Student: The target is a Helicobacter DUF177 domain-containing protein: MRIEFRKITEKPKQIHLIYDNKQSEIMLENEYIELQGEIMRQDSKLVIFRGSIKGNLELICSLSGNEFDAKIDESLVLYFSDGIWESQSQSKAINSLDVIEFFDGFIDFDFVLTSELESIRLDYNIKE

The starting minibinder is: SRRRERFRPLARSMYRQVLNAQYERGLSLEEALDDIYYNRNVGVDPEMFLRAAALVTAAVRELEARLAQ

Co-folded model of the target and the binder:
């Protein structure tokens, strides 16, 4: 799913996306993630997403090295920039590692979901 | 987590930035990591950055292998 930056206003817009093997080559048949929250404009270039990422993933246990099914439920705050984001003109302090830049006038949520899935796989994951 | 403070939150955020730089700007892995270190002002000591970068490098290699199928 893609959303044009120019259509995002200061009024919150609801986002509810399900991402699974039918939409992603990097996901297994029984895996899914659900991105749910709100997106709204912060300024002329910057859009904020506030919400959660939930789902079920097959992860590698960092202690045993074995595969296990994990339930995911994390809060998520991201910023999307319409082009290069430069901190010198900021109205508030924003962690630059939380800013995702797009260059074609669209927010690409397939990329956002892929990126967040991959970051979860990188984490320190332990089977219960 | 029950573990001592780790560089994993930094590594997760850096992986996001590397993927963003590669897909949107066409940067190499090395170029993306340099951009993060010098231009994103991450505010961590160089040792912690290098440890996180090692994890991100391994993750990028694994993702590339899966996509190459």
């Amino acid at each position: 799913m893609r959303i044009e930056f120019r259509k995002i206003t200061e009024k919150p817009k609801q986002i509810h996306l399900i991402y699974d093997n039918k939409q992603s080559e990097i996901m297994l048949e029984n895996e899914y993630i659900e991105l749910q929250g709100e997106i709204m404009r912060q300024d002329s270039k910057l859009v904020i997403f506030r919400g959660s990422i939930k789902g079920n993933l097959e992860l590698i246990c960092s202690l045993s090295g074995n595969e296990f099914d994990a339930k995911i439920d994390e809060s998520l705050v991201l910023y999307f920039s319409d082009g290069i984001w430069e901190s010198q003109s900021q109205s508030k302090a924003i962690n630059s590692l939380d800013v995702i830049e797009f260059f074609d006038g669209f927010i690409d949520f397939d990329f956002v979901l892929t990126s967040e899935l991959e970051s979860i796989r990188l984490d320190y994951n332990i089977k219960e | 987590s029950r573990r001592r403070e780790r560089f994993r939150p930094l590594a997760r955020s850096m992986y996001r930035q590397v993927l963003n730089a590669q897909y949107e700007r066409g940067l190499s892995l090395e170029e993306a990591l340099d951009d993060i270190y010098y231009n994103r002002n991450v505010g961590v000591d160089p040792e912690m950055f290098l440890r996180a970068a090692a994890l991100v490098t391994a993750a990028v290699r694994e993702l590339e292998a899966r996509l190459a199928q």

Where do they meet?

Tutor: The binder's first helix lies across target Leu97, Phe111 and Leu122, among acidic side chains. Its second helix reaches target Ser96 and Glu101, and its third meets target Ile26 and Glu118. All structures and binding outcomes here are computed, not measured. Each candidate is compared with the parent sequence, the best so far, and only improvements carry forward.

Student: What about arginine in place of Gln17 and Leu63, with asparagine in place of Arg40?

Tutor: Predicted binding is about unchanged. Position 40 loses its salt bridge to target Glu101, but Arg17 supplies one, possibly compensating. Arg63 trades packing on target Ile26 for a bridge to Glu118.

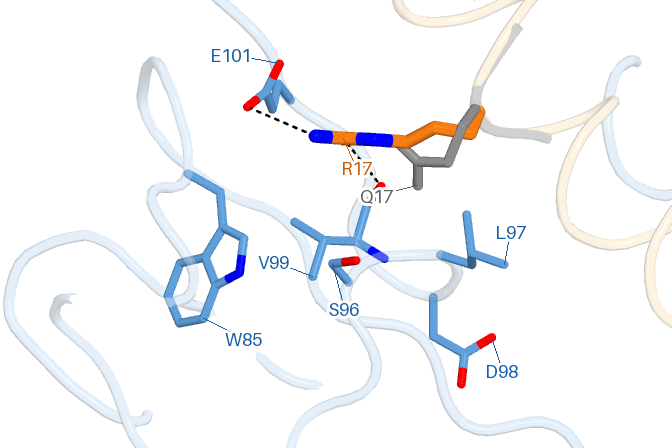
Arginine (orange) in place of Gln17 (gray), with target Leu97, Val99 and Glu101 in blue. Here and below, any dashes link polar atoms that lie close in one sampled model; the text goes by what most predictions agree on, which may be fewer bonds.

Student: Glutamine in place of Leu10 and valine in place of Arg40?

Tutor: That is predicted to impair binding. Leu10 only grazes the target, whereas Arg40 bonds to target Ser96, Val99 and Glu101. Neither newcomer keeps a steady contact, so losing arginine seems the likelier cause.

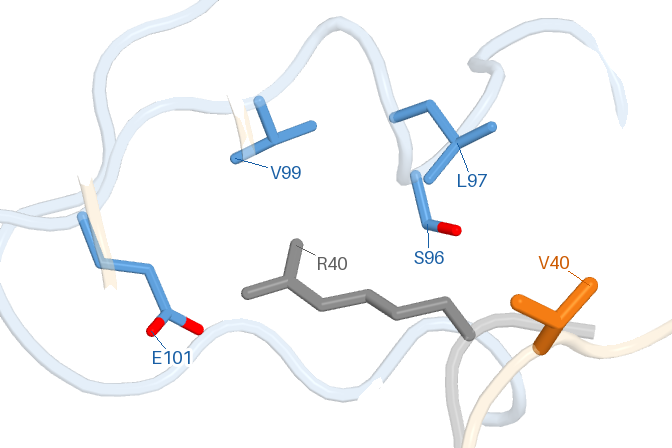
Valine in place of Arg40, with target Ser96, Val99 and Glu101.

Student: Leucine in place of Arg8 and valine in place of Leu55?

Tutor: The pair is predicted to be harmless, without benefit. Position 8 loses its hydrogen bond to target Leu122's backbone, but Leu8 rests against target Asp123 and Val55 against target Ile126.

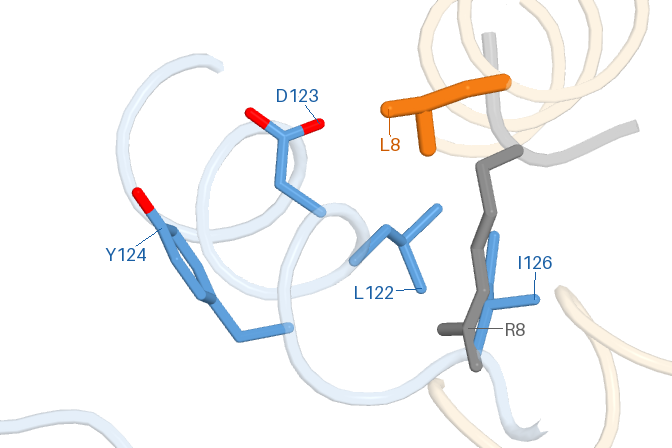
Leucine in place of Arg8, with target Leu122, Asp123 and Tyr124.

Student: Alanine in place of Arg8, serine in place of Tyr23 and valine in place of Leu55?

Tutor: This is expected to be a weaker binder. Ala8 loses arginine's contacts with target Leu122 and Tyr124, though Ser23 still touches target Phe111 and Val55 meets target Leu122. Smaller side chains may bury less surface.

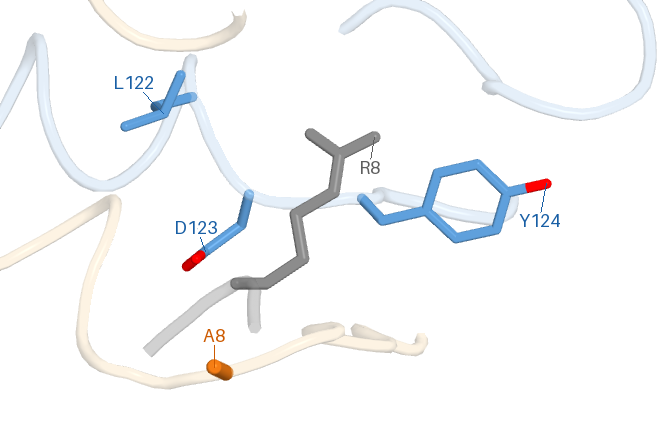
Alanine in place of Arg8, with target Leu122 and Tyr124.

Student: Glutamate in place of Arg40 and tyrosine in place of Leu55?

Tutor: They are predicted to impair binding greatly. Tyr55, like leucine, only brushes target Leu122. Glu40 forfeits arginine's hydrogen bonds and salt bridge, and target Glu101 may repel it.

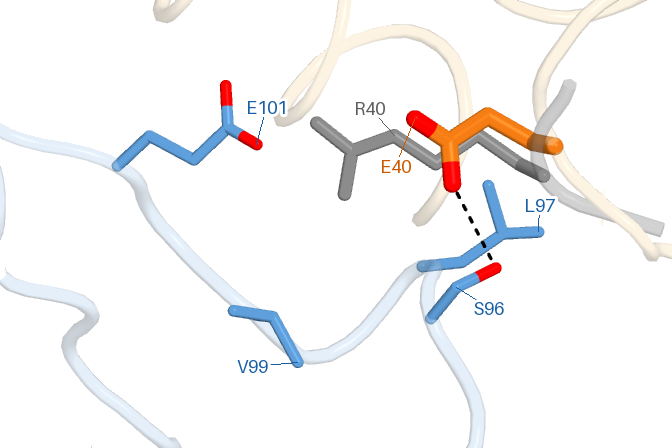
Glutamate in place of Arg40, with target Ser96 and Glu101.

Student: Glutamate in place of Val56 and tyrosine in place of Arg66?

Tutor: A much weaker binder is expected, with no reliable placement on the target. Tyrosine cannot reproduce Arg66's salt bridge to target Glu118, and Glu56 may put charge in nonpolar surroundings, but both explanations are tentative.

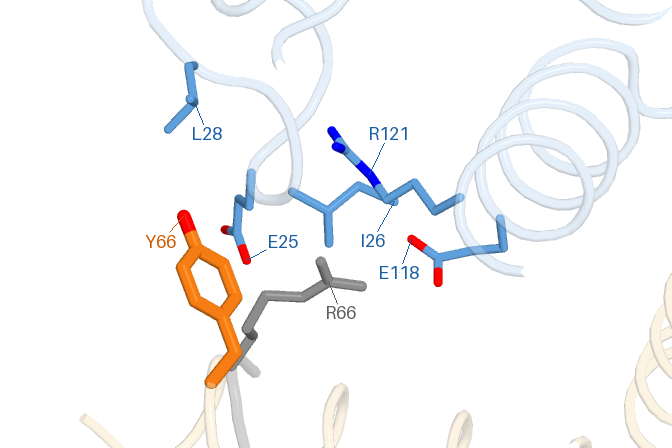
Tyrosine in place of Arg66, overlaid on the parent's pose, with target Ile26, Glu118 and Arg121.

Student: Histidine in place of Arg8, methionine in place of Val42 and tyrosine in place of Arg66?

Tutor: The combination is predicted to be very harmful. The binder sits differently: positions 8 and 42 leave target Leu122 and Leu97, and position 66 exchanges target Glu118 for Ala93. No single replacement can be blamed.

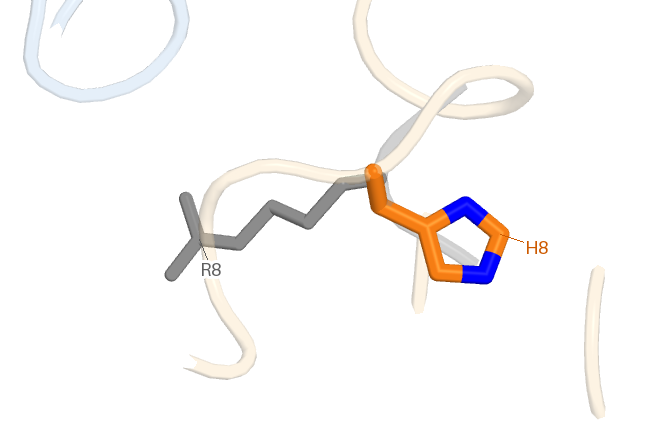
Histidine in place of Arg8, with the parent overlaid on the candidate's pose and no target residue near enough to draw.

Student: Methionine in place of Tyr15, histidine in place of Asn20 and phenylalanine in place of Arg40?

Tutor: These are predicted to impair binding. His20 preserves asparagine's contacts, but Met15 loses the hydrogen bond to target Glu118, and Phe40 the bridge to target Glu101. Their packing apparently cannot compensate.

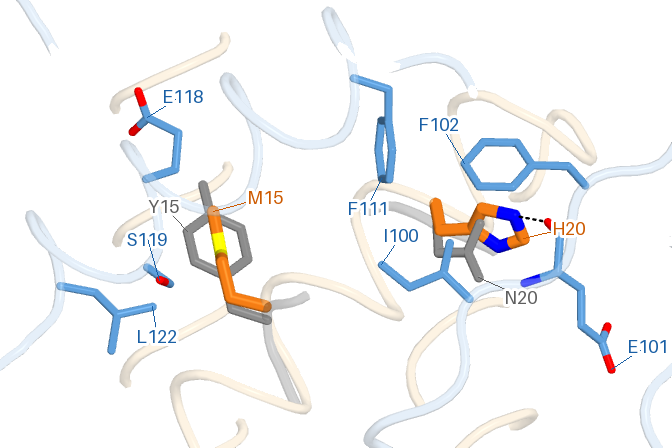
Histidine in place of Asn20 and methionine in place of Tyr15, with target Glu101, Phe111 and Glu118.

Student: Valine in place of Ala11 and tyrosine in place of Glu24?

Tutor: This is expected to be a far weaker binder. Val11 still meets target Leu122, and Tyr24 adds a hydrogen bond to target Asp108. Binder Arg8 and Arg40 lose bonds to the target's backbone, but the contacts don't explain so large a drop.

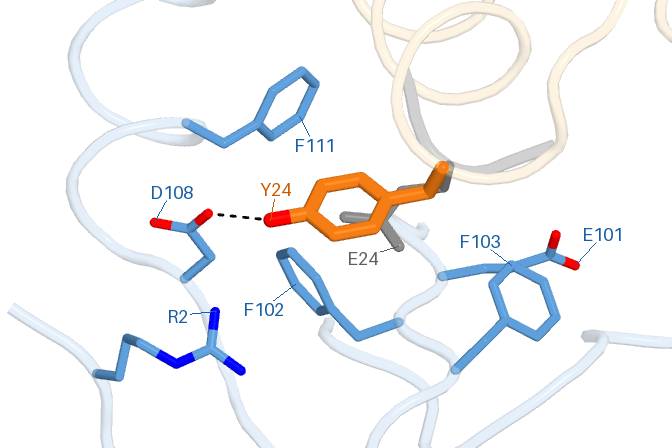
Tyrosine in place of Glu24, with target Phe102, Phe103 and Asp108.

Student: Valine in place of Arg3 and isoleucine in place of Arg25?

Tutor: That is predicted to be harmful. Position 3 loses only glancing contact, and Ile25 still touches target Phe103, though binder Glu24 no longer does. Removing positive charge near an acidic surface may contribute.

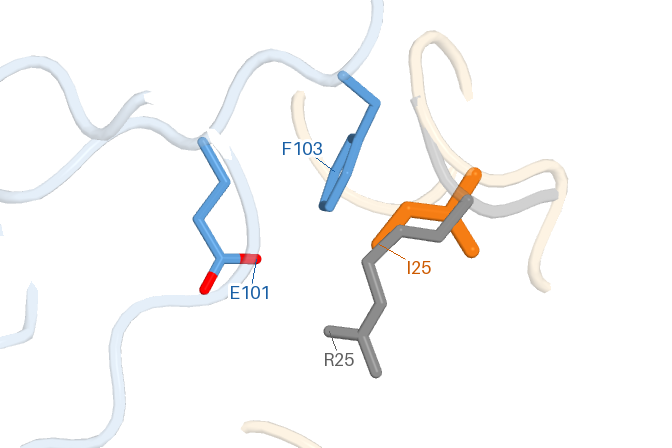
Isoleucine in place of Arg25, with target Glu101 and Phe103.

Student: Arginine in place of Ser13 and lysine in place of Arg40?

Tutor: Together they are predicted to improve binding, and this becomes the parent sequence. Arg13 keeps serine's contact with target Leu97, reaches Asn95 and forms a salt bridge with Asp98. Lys40 retains the bridge to target Glu101. The pair plausibly engages the acidic surface more fully.

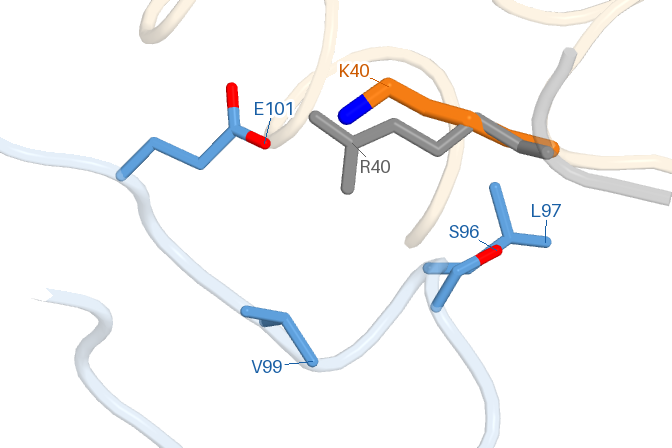
Lysine in place of Arg40, with target Ser96 and Glu101.

Student: Threonine in place of Ser1, asparagine in place of Ala11 and methionine in place of Arg66?

Tutor: Binding is predicted to be greatly impaired. Met66 touches target Ile26 but cannot bridge to Glu118. Asn11 stays against target Leu122, while binder positions 1, 5 and 8 lose touch with target Tyr124. Either region could be responsible.

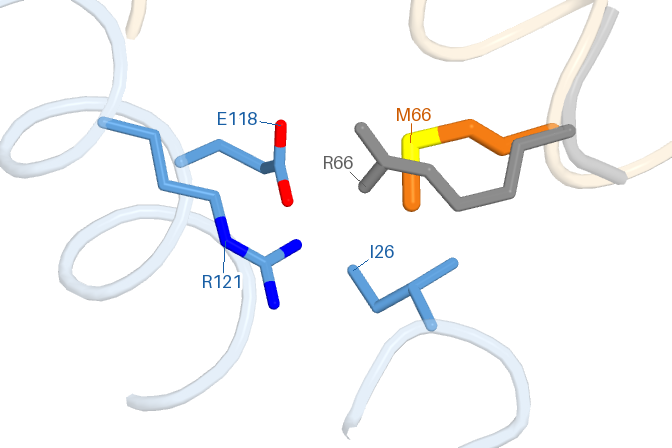
Methionine in place of Arg66, with target Ile26, Glu118 and Arg121.

Student: Leucine in place of Arg16, histidine in place of Tyr23 and glutamate in place of Lys40?

Tutor: A far weaker binder is expected, and its position is uncertain. In the parent sequence, Arg16 pairs with target Asp98 and Glu116, and Lys40 with target Glu101. Removing one charge and reversing the other probably matters more than changing the ring at 23.

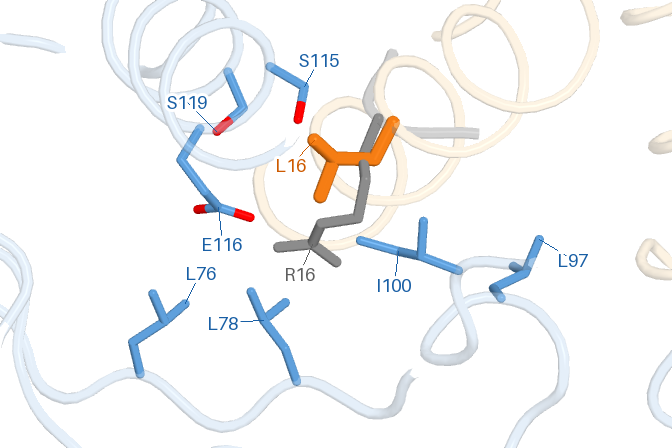
Leucine in place of Arg16, with target Leu78, Ile100 and Glu116.

Student: Histidine in place of Arg12, methionine in place of Leu19 and tryptophan in place of Glu24?

Tutor: This set is predicted to be very harmful. His12 makes hydrogen bonds but lacks arginine's salt bridges to target Glu74 and Asp123, probably because histidine is mostly neutral. Met19 loses packing against target Ser115 and Glu118, and Trp24 loses a hydrogen bond to target Phe103's backbone.

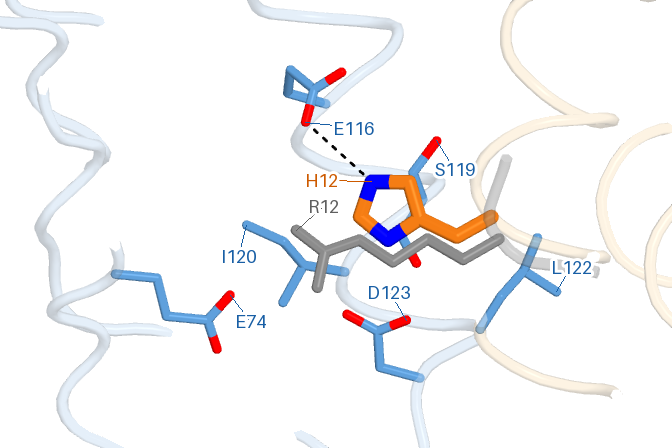
Histidine in place of Arg12, with target Glu74, Glu116 and Asp123.

Student: Valine in place of Arg8, tyrosine in place of Arg12 and threonine in place of Arg13?

Tutor: They are predicted to impair binding severely, leaving no dependable arrangement to inspect. Arg12 and Arg13 normally pair with target Glu74, Asp123 and Asp98, and Arg8 bonds to the target's backbone, so lost polar attraction is a reasonable inference.

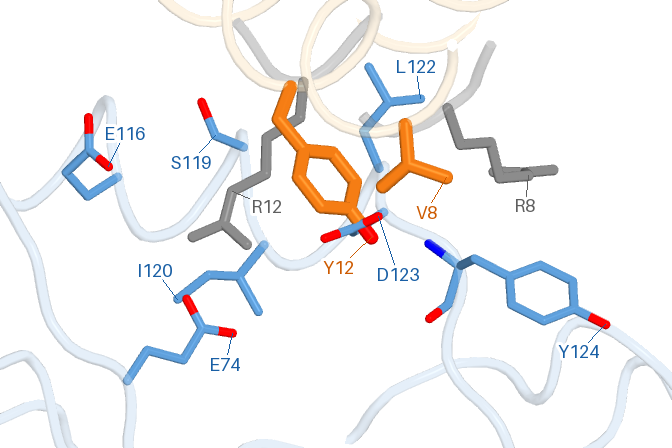
Tyrosine in place of Arg12 and valine in place of Arg8, overlaid on the parent's pose, with target Glu74, Leu122 and Asp123.

Student: Tyrosine in place of Pro9, histidine in place of Tyr23 and glutamate in place of Arg51?

Tutor: This is expected to be a stronger binder and becomes the parent sequence. Where proline has no lasting contact, Tyr9 hydrogen-bonds to target Asn95 and Asp98, and removing proline may also steady the helix. His23 keeps tyrosine's contacts with target Asp108 and Phe111, while position 51 stays off the interface. Credit belongs to the set.

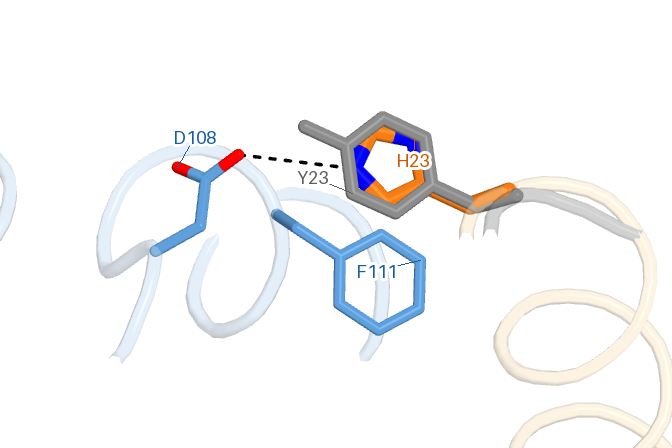
Histidine in place of Tyr23, with target Asp108 and Phe111.

Student: Valine in place of Ile36 and proline in place of Ala58?

Tutor: Predicted binding is about the same, so the parent sequence stays. Both before and after, position 36 merely skims target Leu97 and position 58 has no steady target contact.

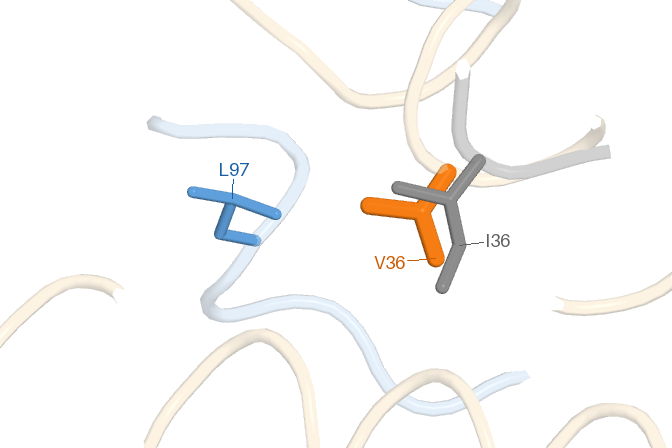
Valine in place of Ile36, with target Leu97.

Student: Which design comes out best?

Tutor: The one carrying Tyr9, Arg13, His23, Lys40 and Glu51, expected to be a far stronger binder than the start, with a confidently modelled interface: SRRRERFRYLARRMYRQVLNAQHERGLSLEEALDDIYYNKNVGVDPEMFLEAAALVTAAVRELEARLAQ

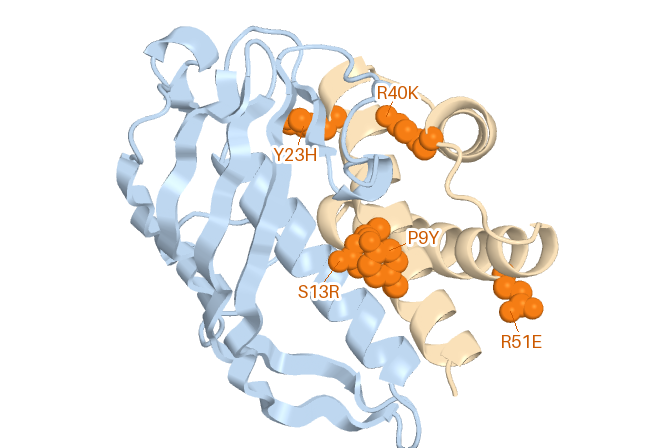
The final complex, with the target pale blue, the binder pale orange and replaced side chains as orange spheres.

Student: What does this target want from a binder?

Tutor: The predictions favor positive side chains facing its acids: binder Arg12, Arg13 and Arg16 along target Glu74, Asp98, Glu116 and Asp123, lysine or arginine at 40 by target Glu101, and Arg66 by target Glu118. The favored design also has hydrogen-bonding rings at binder positions 9, 15 and 23, amides at 17 and 20 for the target's backbone, and nonpolar Leu19 against target Phe111.

They disfavor removing those salt bridges without compensation or putting an acid at 40, and extra aromatic contact at 24 is no guarantee of improvement. Because every candidate combines replacements, each single-position preference remains an inference.